# Side-chain preferences of a minibinder against a RelE family toxin

The target is the toxin component of a bacterial toxin-antitoxin system, from the RelE family.

Target sequence: MNMKVVYSEVVESFIQKINSNDSGRLARTKEFFESYGFQIGPKYIKKIRESLWELRTGKIRLFLYIKGNIAFGVHILYKKSQKLPKKDIKLAVKRSETI

Starting minibinder: MAEEIVERLKGMTVEEAVAYIAEEAERINREGRRGLRAAARFRPPEEGEEKGKVFLHIKRGGRTVLTIRVKLLVGEPPEIEVEEEE

Modelled complex:
Amino acid sequence: MNMKVVYSEVVESFIQKINSNDSGRLARTKEFFESYGFQIGPKYIKKIRESLWELRTGKIRLFLYIKGNIAFGVHILYKKSQKLPKKDIKLAVKRSETI
Amino acid sequence: MAEEIVERLKGMTVEEAVAYIAEEAERINREGRRGLRAAARFRPPEEGEEKGKVFLHIKRGGRTVLTIRVKLLVGEPPEIEVEEEE
């Protein structure tokens, strides 16, 4: 099933500021998700809560709020520890409530 | 171009409009006509705002030539703004 990823302005701005290797890797993983959806597997996509998912590529974590075939990129960060910080999850949830 | 997109959007739900805008961006990029590139983006409501926005930015040579904004509010028709630059 084809997905459509739409980035928030904040996420787009972050992506424009990271190095090209990381942004390139993210772009490829995004295209992989757009082409195959959740079939790409738990290495790349993990559920956080209802409608909120984490797309993973290297050390980058991209929060996707997914409704139907649209995935809204609401928050993005470099992972610095094994667990996502609670503040980042709360921010992603808050942003998703407006969609 | 802008007029056609606006007319298409008027009959759509917010979800349909977002899907349409994302698809249009991909189509423009795939076709590559006249050096145009497109990006679909959105902005959650800022403090004090009740609505978020969805954007279609169309650029030529790195300059935005068209922005379409669709305001997202569940249960209401989308509000559409068009800004042409060039």

All structures and outcomes described here are computational predictions, not experimental measurements.

## Helix 2 and strand 1

The first variant combines V18→F in the binder's helix 2 with F42→Q in its strand 1. V18 rests against target I70 and F72, while F42 contacts target V6, Y7, S8, F72, G73, V74 and I99 and forms backbone hydrogen bonds with Y7 and E9. The variant ranks far worse than the starting design, which remains the current lead. No reliable binding pose emerges, and either mutation could be responsible.

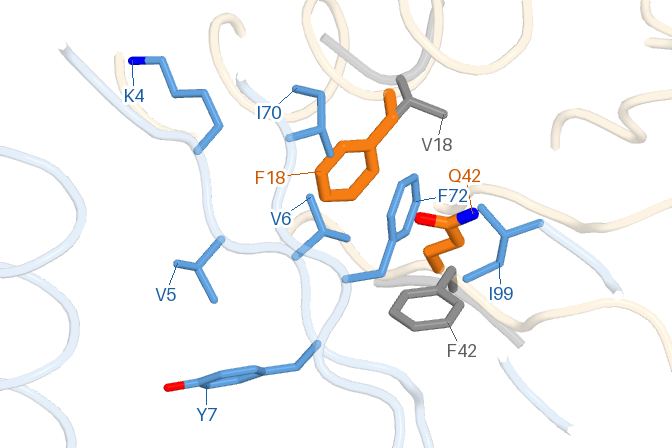
V18→F and F42→Q overlaid on the earlier pose near target V6, I70 and F72, with old side chains gray, new ones orange and target residues blue. In every panel, a dashed line is a polar contact in that particular model; a bond that most other predictions lack is treated as absent in the text.

E26→V replaces a helix 2 glutamate that forms a salt bridge with target K4 but lies near the like-charged target E34. The mutation is predicted to impair binding. The binder can no longer be placed with confidence, suggesting that the salt bridge outweighs any repulsion.

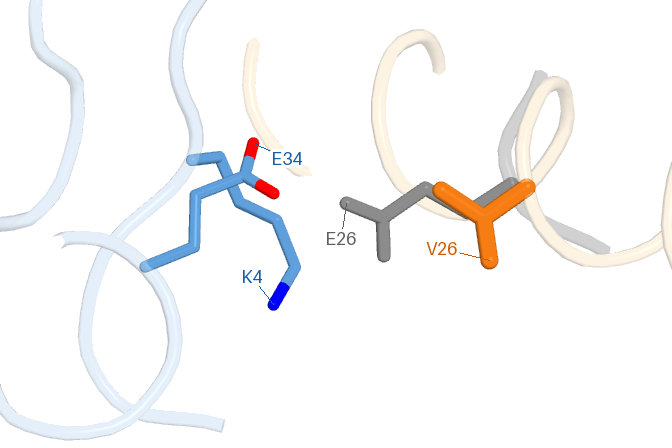
E26→V beside target K4 and E34.

In strand 1, A40→W enlarges a residue that only grazes target V6 and Y7. The modelled interaction gets much weaker. No dependable pose remains, perhaps because an indole ring cannot fit where the two backbones approach each other.

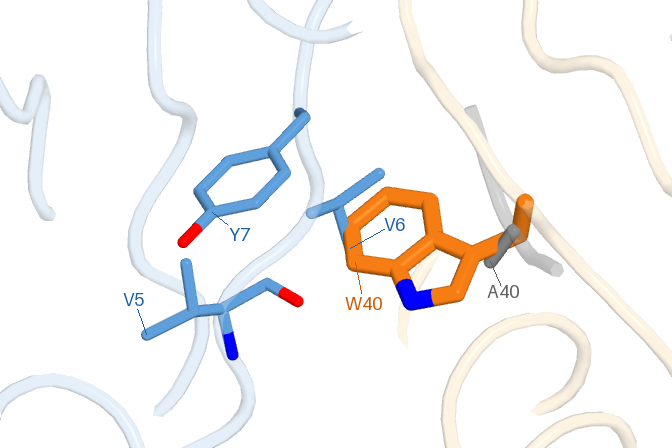
A40→W overlaid on the earlier pose near target V5, V6 and Y7.

A40→R alters the same position together with R41→W, whose original arginine lies against target E12. This variant ranks lower than the current lead. Its placement is uncertain; two bulky neighbours may crowd the strand, but their effects cannot be separated.

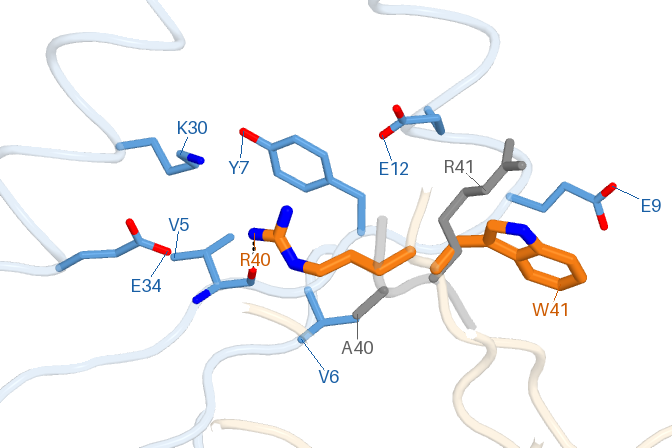
A40→R and R41→W near target V6, Y7, E9 and E12.

The next variant pairs A22→I, at a helix 2 contact with target K4, with R41→V, at the contact with target E12. It ranks about the same and is not retained. I22 reaches target V6 as well as K4, V41 meets target E9, and binder A19 loses target I70. These gains and losses may cancel.

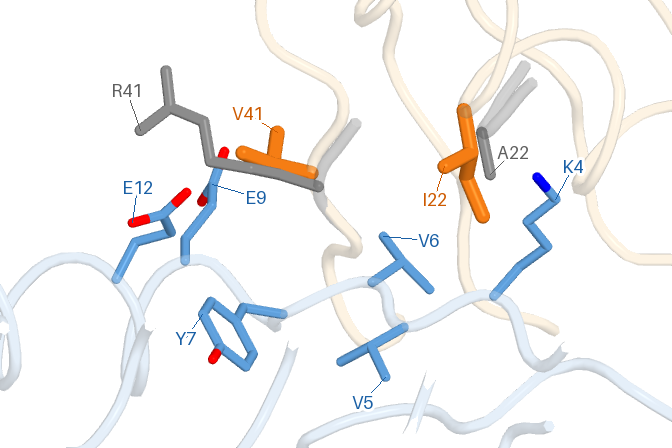
A22→I and R41→V near target K4, V6, E9 and E12.

A19→L extends a helix 2 residue that touches target I70. Predicted binding is essentially unchanged, so alanine stays. Leucine keeps that contact and adds target K4, showing that an extra contact need not bring an advantage.

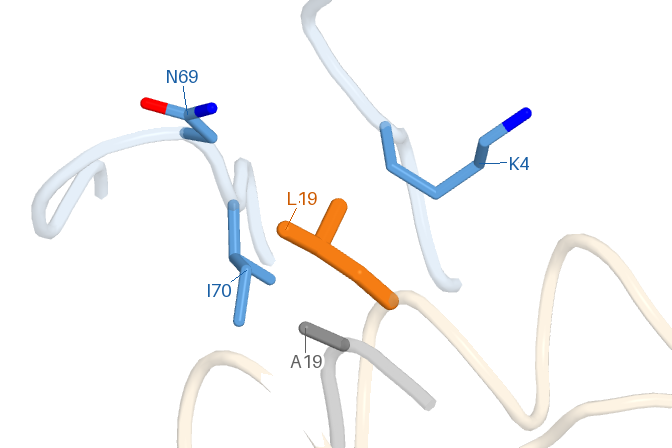
A19→L beside target K4, N69 and I70.

F42→Q now appears alone, replacing the ring that sits among target V6, F72, V74 and I99. It is expected to reduce affinity sharply. Again there is no credible pose, probably because a polar amide suits this hydrophobic patch poorly. This mutation is enough to account for the first variant's outcome, though that does not make V18→F harmless.

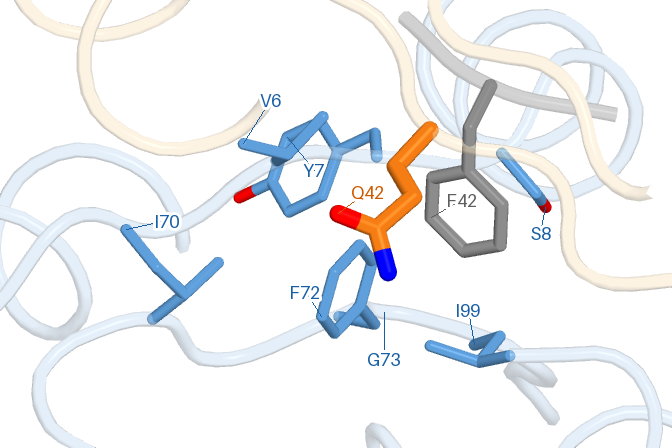
F42→Q overlaid on the earlier pose among target V6, Y7, F72 and I99.

R41→A removes most of the strand 1 side chain lying against target E12. The variant ranks better and becomes the current lead. Alanine only brushes target V6, Y7 and E12, and binder A22 loses its contact with target K4. The contacts do not explain the gain, although a long, flexible arginine may be awkward beside the paired backbones.

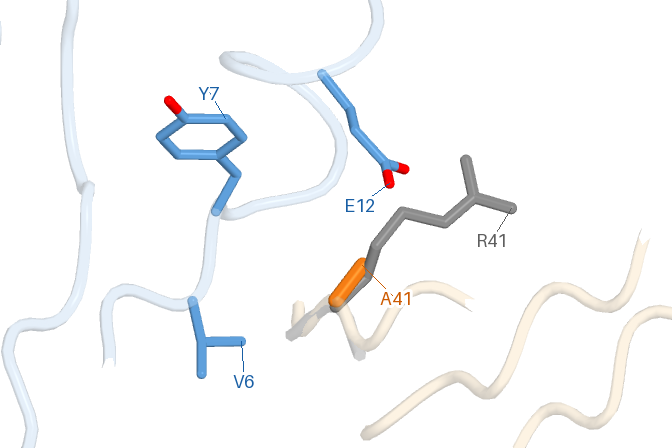
R41→A near target V6, Y7 and E12.

E23→F and E26→D change two helix 2 glutamates, both of which form salt bridges with target K4 in the current lead. The ranking hardly moves, and neither is kept. D26 preserves its bridge, F23 leans on target I70, and binder A22 regains target K4. Set beside E26→V, this suggests that charge matters more than length at position 26.

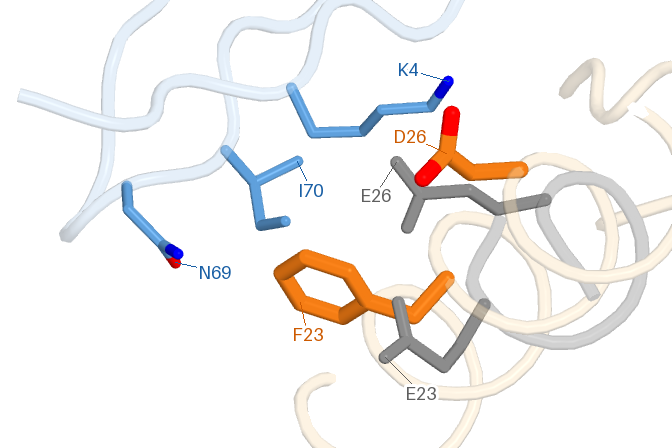
E23→F and E26→D near target K4, N69 and I70.

## The surface around target F72

G52→L adds a side chain in the binder's strand 2, where glycine has no persistent target contact. The modelled interaction gets much stronger, and this variant becomes the current lead. L52 settles against target F72. Binder E15 gains contact with target I70 and a hydrogen bond to the N69 backbone, and binder A22 meets target K4, while binder F42 and P44 lose target V74 and R95, respectively. Leucine probably extends the hydrophobic interface, and replacing glycine may also steady the strand.

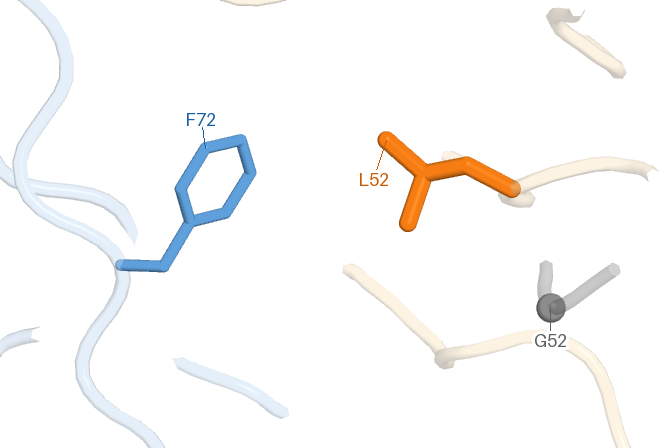
G52→L beside target F72.

F42→I substitutes a branched aliphatic group for the ring contacting target V6, Y7, S8, F72, G73 and I99. The variant ranks far lower. No well-defined complex is predicted, which implies that hydrophobicity is insufficient here without the reach or flat shape of phenylalanine.

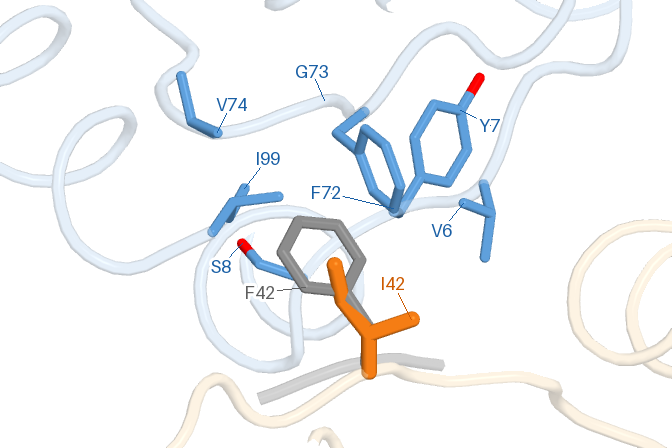
F42→I among target V6, Y7, F72 and I99.

A41→V changes a strand 1 residue now touching target E9, while V74→E changes a binder loop residue with no regular target partner. Together they are predicted to improve binding, and both are carried forward. V41 contacts target E9 and E12, binder E74 stays unengaged, and the backbone of binder P45 gains a hydrogen bond to target T98. Valine suits β-strands and offers a plausible explanation, but the loop mutation may also contribute.

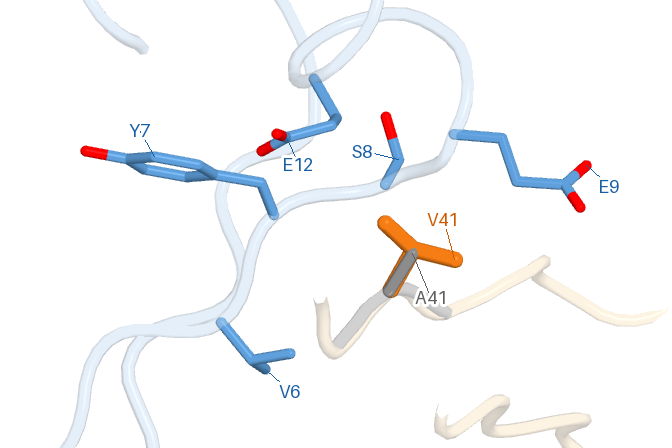
A41→V near target S8, E9 and E12.

F42→N places a short amide where the ring meets target V6, F72 and I99. A large reduction in affinity is expected. N42 retains the backbone hydrogen bonds to target Y7 and E9, adds one to the S8 backbone, and still touches S8 and F72. The ring's other contacts disappear, as does the bond from binder P45 to target T98. Hydrogen bonding apparently cannot replace the lost nonpolar packing.

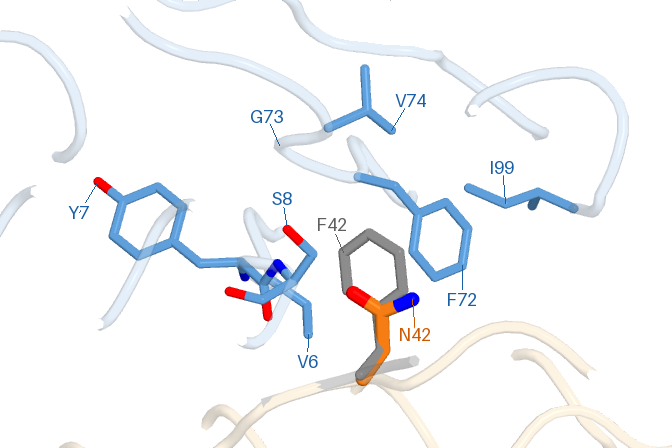
F42→N among target V6, Y7, S8, F72 and I99.

In helix 2, V18→Y enlarges a residue now nestled against target V6, I70 and F72. This variant ranks far worse than the current lead. Tyrosine keeps target I70 and F72 but not V6, binder L52 shifts from target F72 to I99, and binder P45 loses its hydrogen bond to target T98. The larger ring seems to disrupt the neighbouring packing.

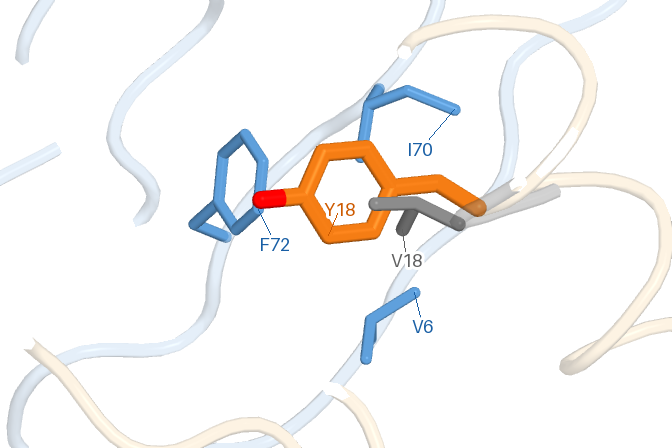
V18→Y beside target V6, I70 and F72.

## The flanks of the interface and strand 3

A19→I in helix 2 is combined with A39→I in strand 1. A19 now only skims target K4 and I70, and A39 has no consistent partner. The pair is expected to enhance affinity and passes into the current lead. I19 contacts target I70, I39 reaches target E12, and binder V41 adds target S8. Binder V18 loses target V6, and binder E26 loses a salt bridge with target K30. The isoleucines may fill space at the margins, but neither can be credited alone.

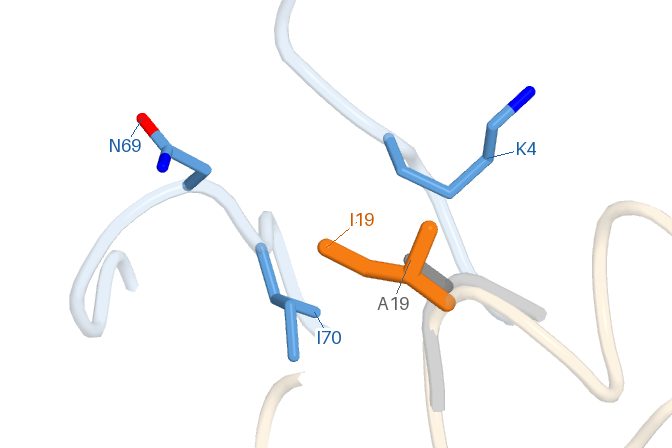
A19→I beside target K4, N69 and I70.

V65→I slightly enlarges a strand 3 residue with no lasting target contact. The modelled interaction is about as strong as before, and valine stays. Isoleucine does not engage the target either, which probably explains the indifference.

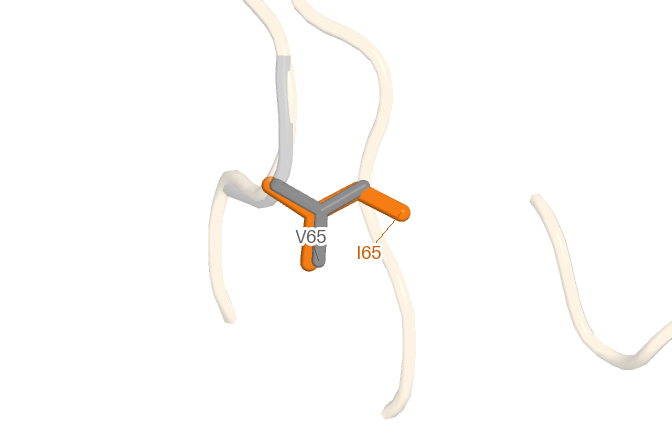
V65→I, with no target residue close enough to be drawn.

A22→W and E23→Q alter helix 2 beside target K4, which A22 contacts and E23 only just reaches. The variant ranks roughly level with the current lead and is not adopted. W22 touches target K4 and V6, Q23 has no stable partner, binder V18 regains target V6, and binder E26 is no longer close to target E34. As with A22→I, position 22 appears to accommodate bulk without evident benefit, although neither mutation is tested alone.

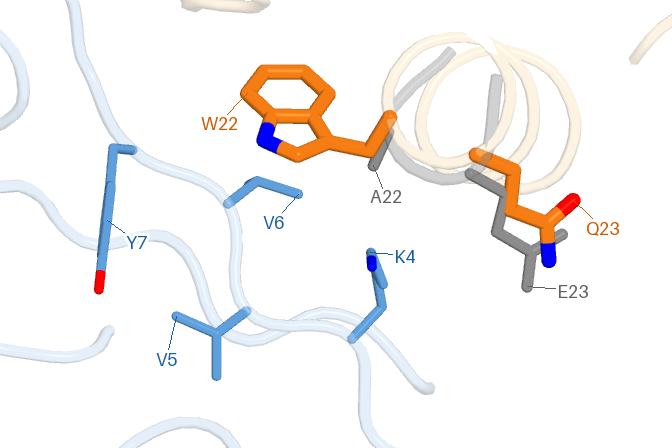
A22→W and E23→Q near target K4, V5, V6 and Y7.

## The interface as a whole

The best design overall carries A19→I, A39→I, R41→V, G52→L and V74→E. It ranks far better than the start, and its interface is predicted with confidence.

Final sequence: MAEEIVERLKGMTVEEAVIYIAEEAERINREGRRGLRAIAVFRPPEEGEEKLKVFLHIKRGGRTVLTIRVKLLEGEPPEIEVEEEE

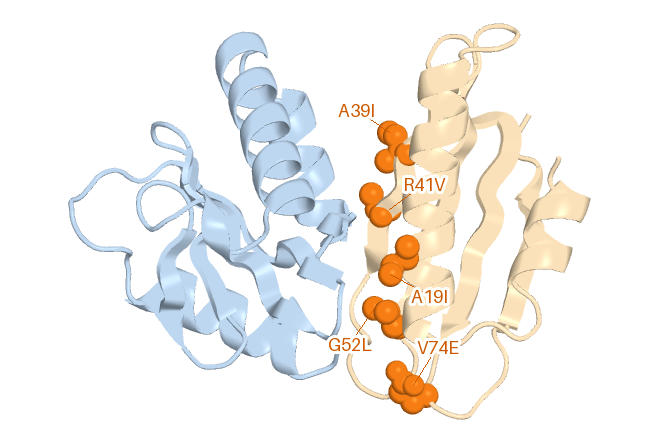
The final complex, with the target pale blue, the binder pale orange and side chains that differ from the start as orange spheres.

The predictions favor a binder that pairs strand 1 with the target backbone at Y7 and E9 and sets F42 into the hydrophobic patch of target V6, F72, V74 and I99. Aliphatic side chains support this anchor: leucine at binder position 52 against target F72, and a compact valine at 18 against target I70. An acidic residue at binder position 26 is preferred opposite target K4, and alanine or valine suits position 41. Isoleucines at binder positions 19 and 39 are favored as a pair, facing target I70 and E12.

In the binder, the predictions argue against replacing F42 with an amide or isoleucine, placing tyrosine at 18 or tryptophan at 40, keeping arginine at 41, and exchanging the acid at 26 for valine. Added bulk at 22, 23 or 65 brings no predicted advantage in the variants examined.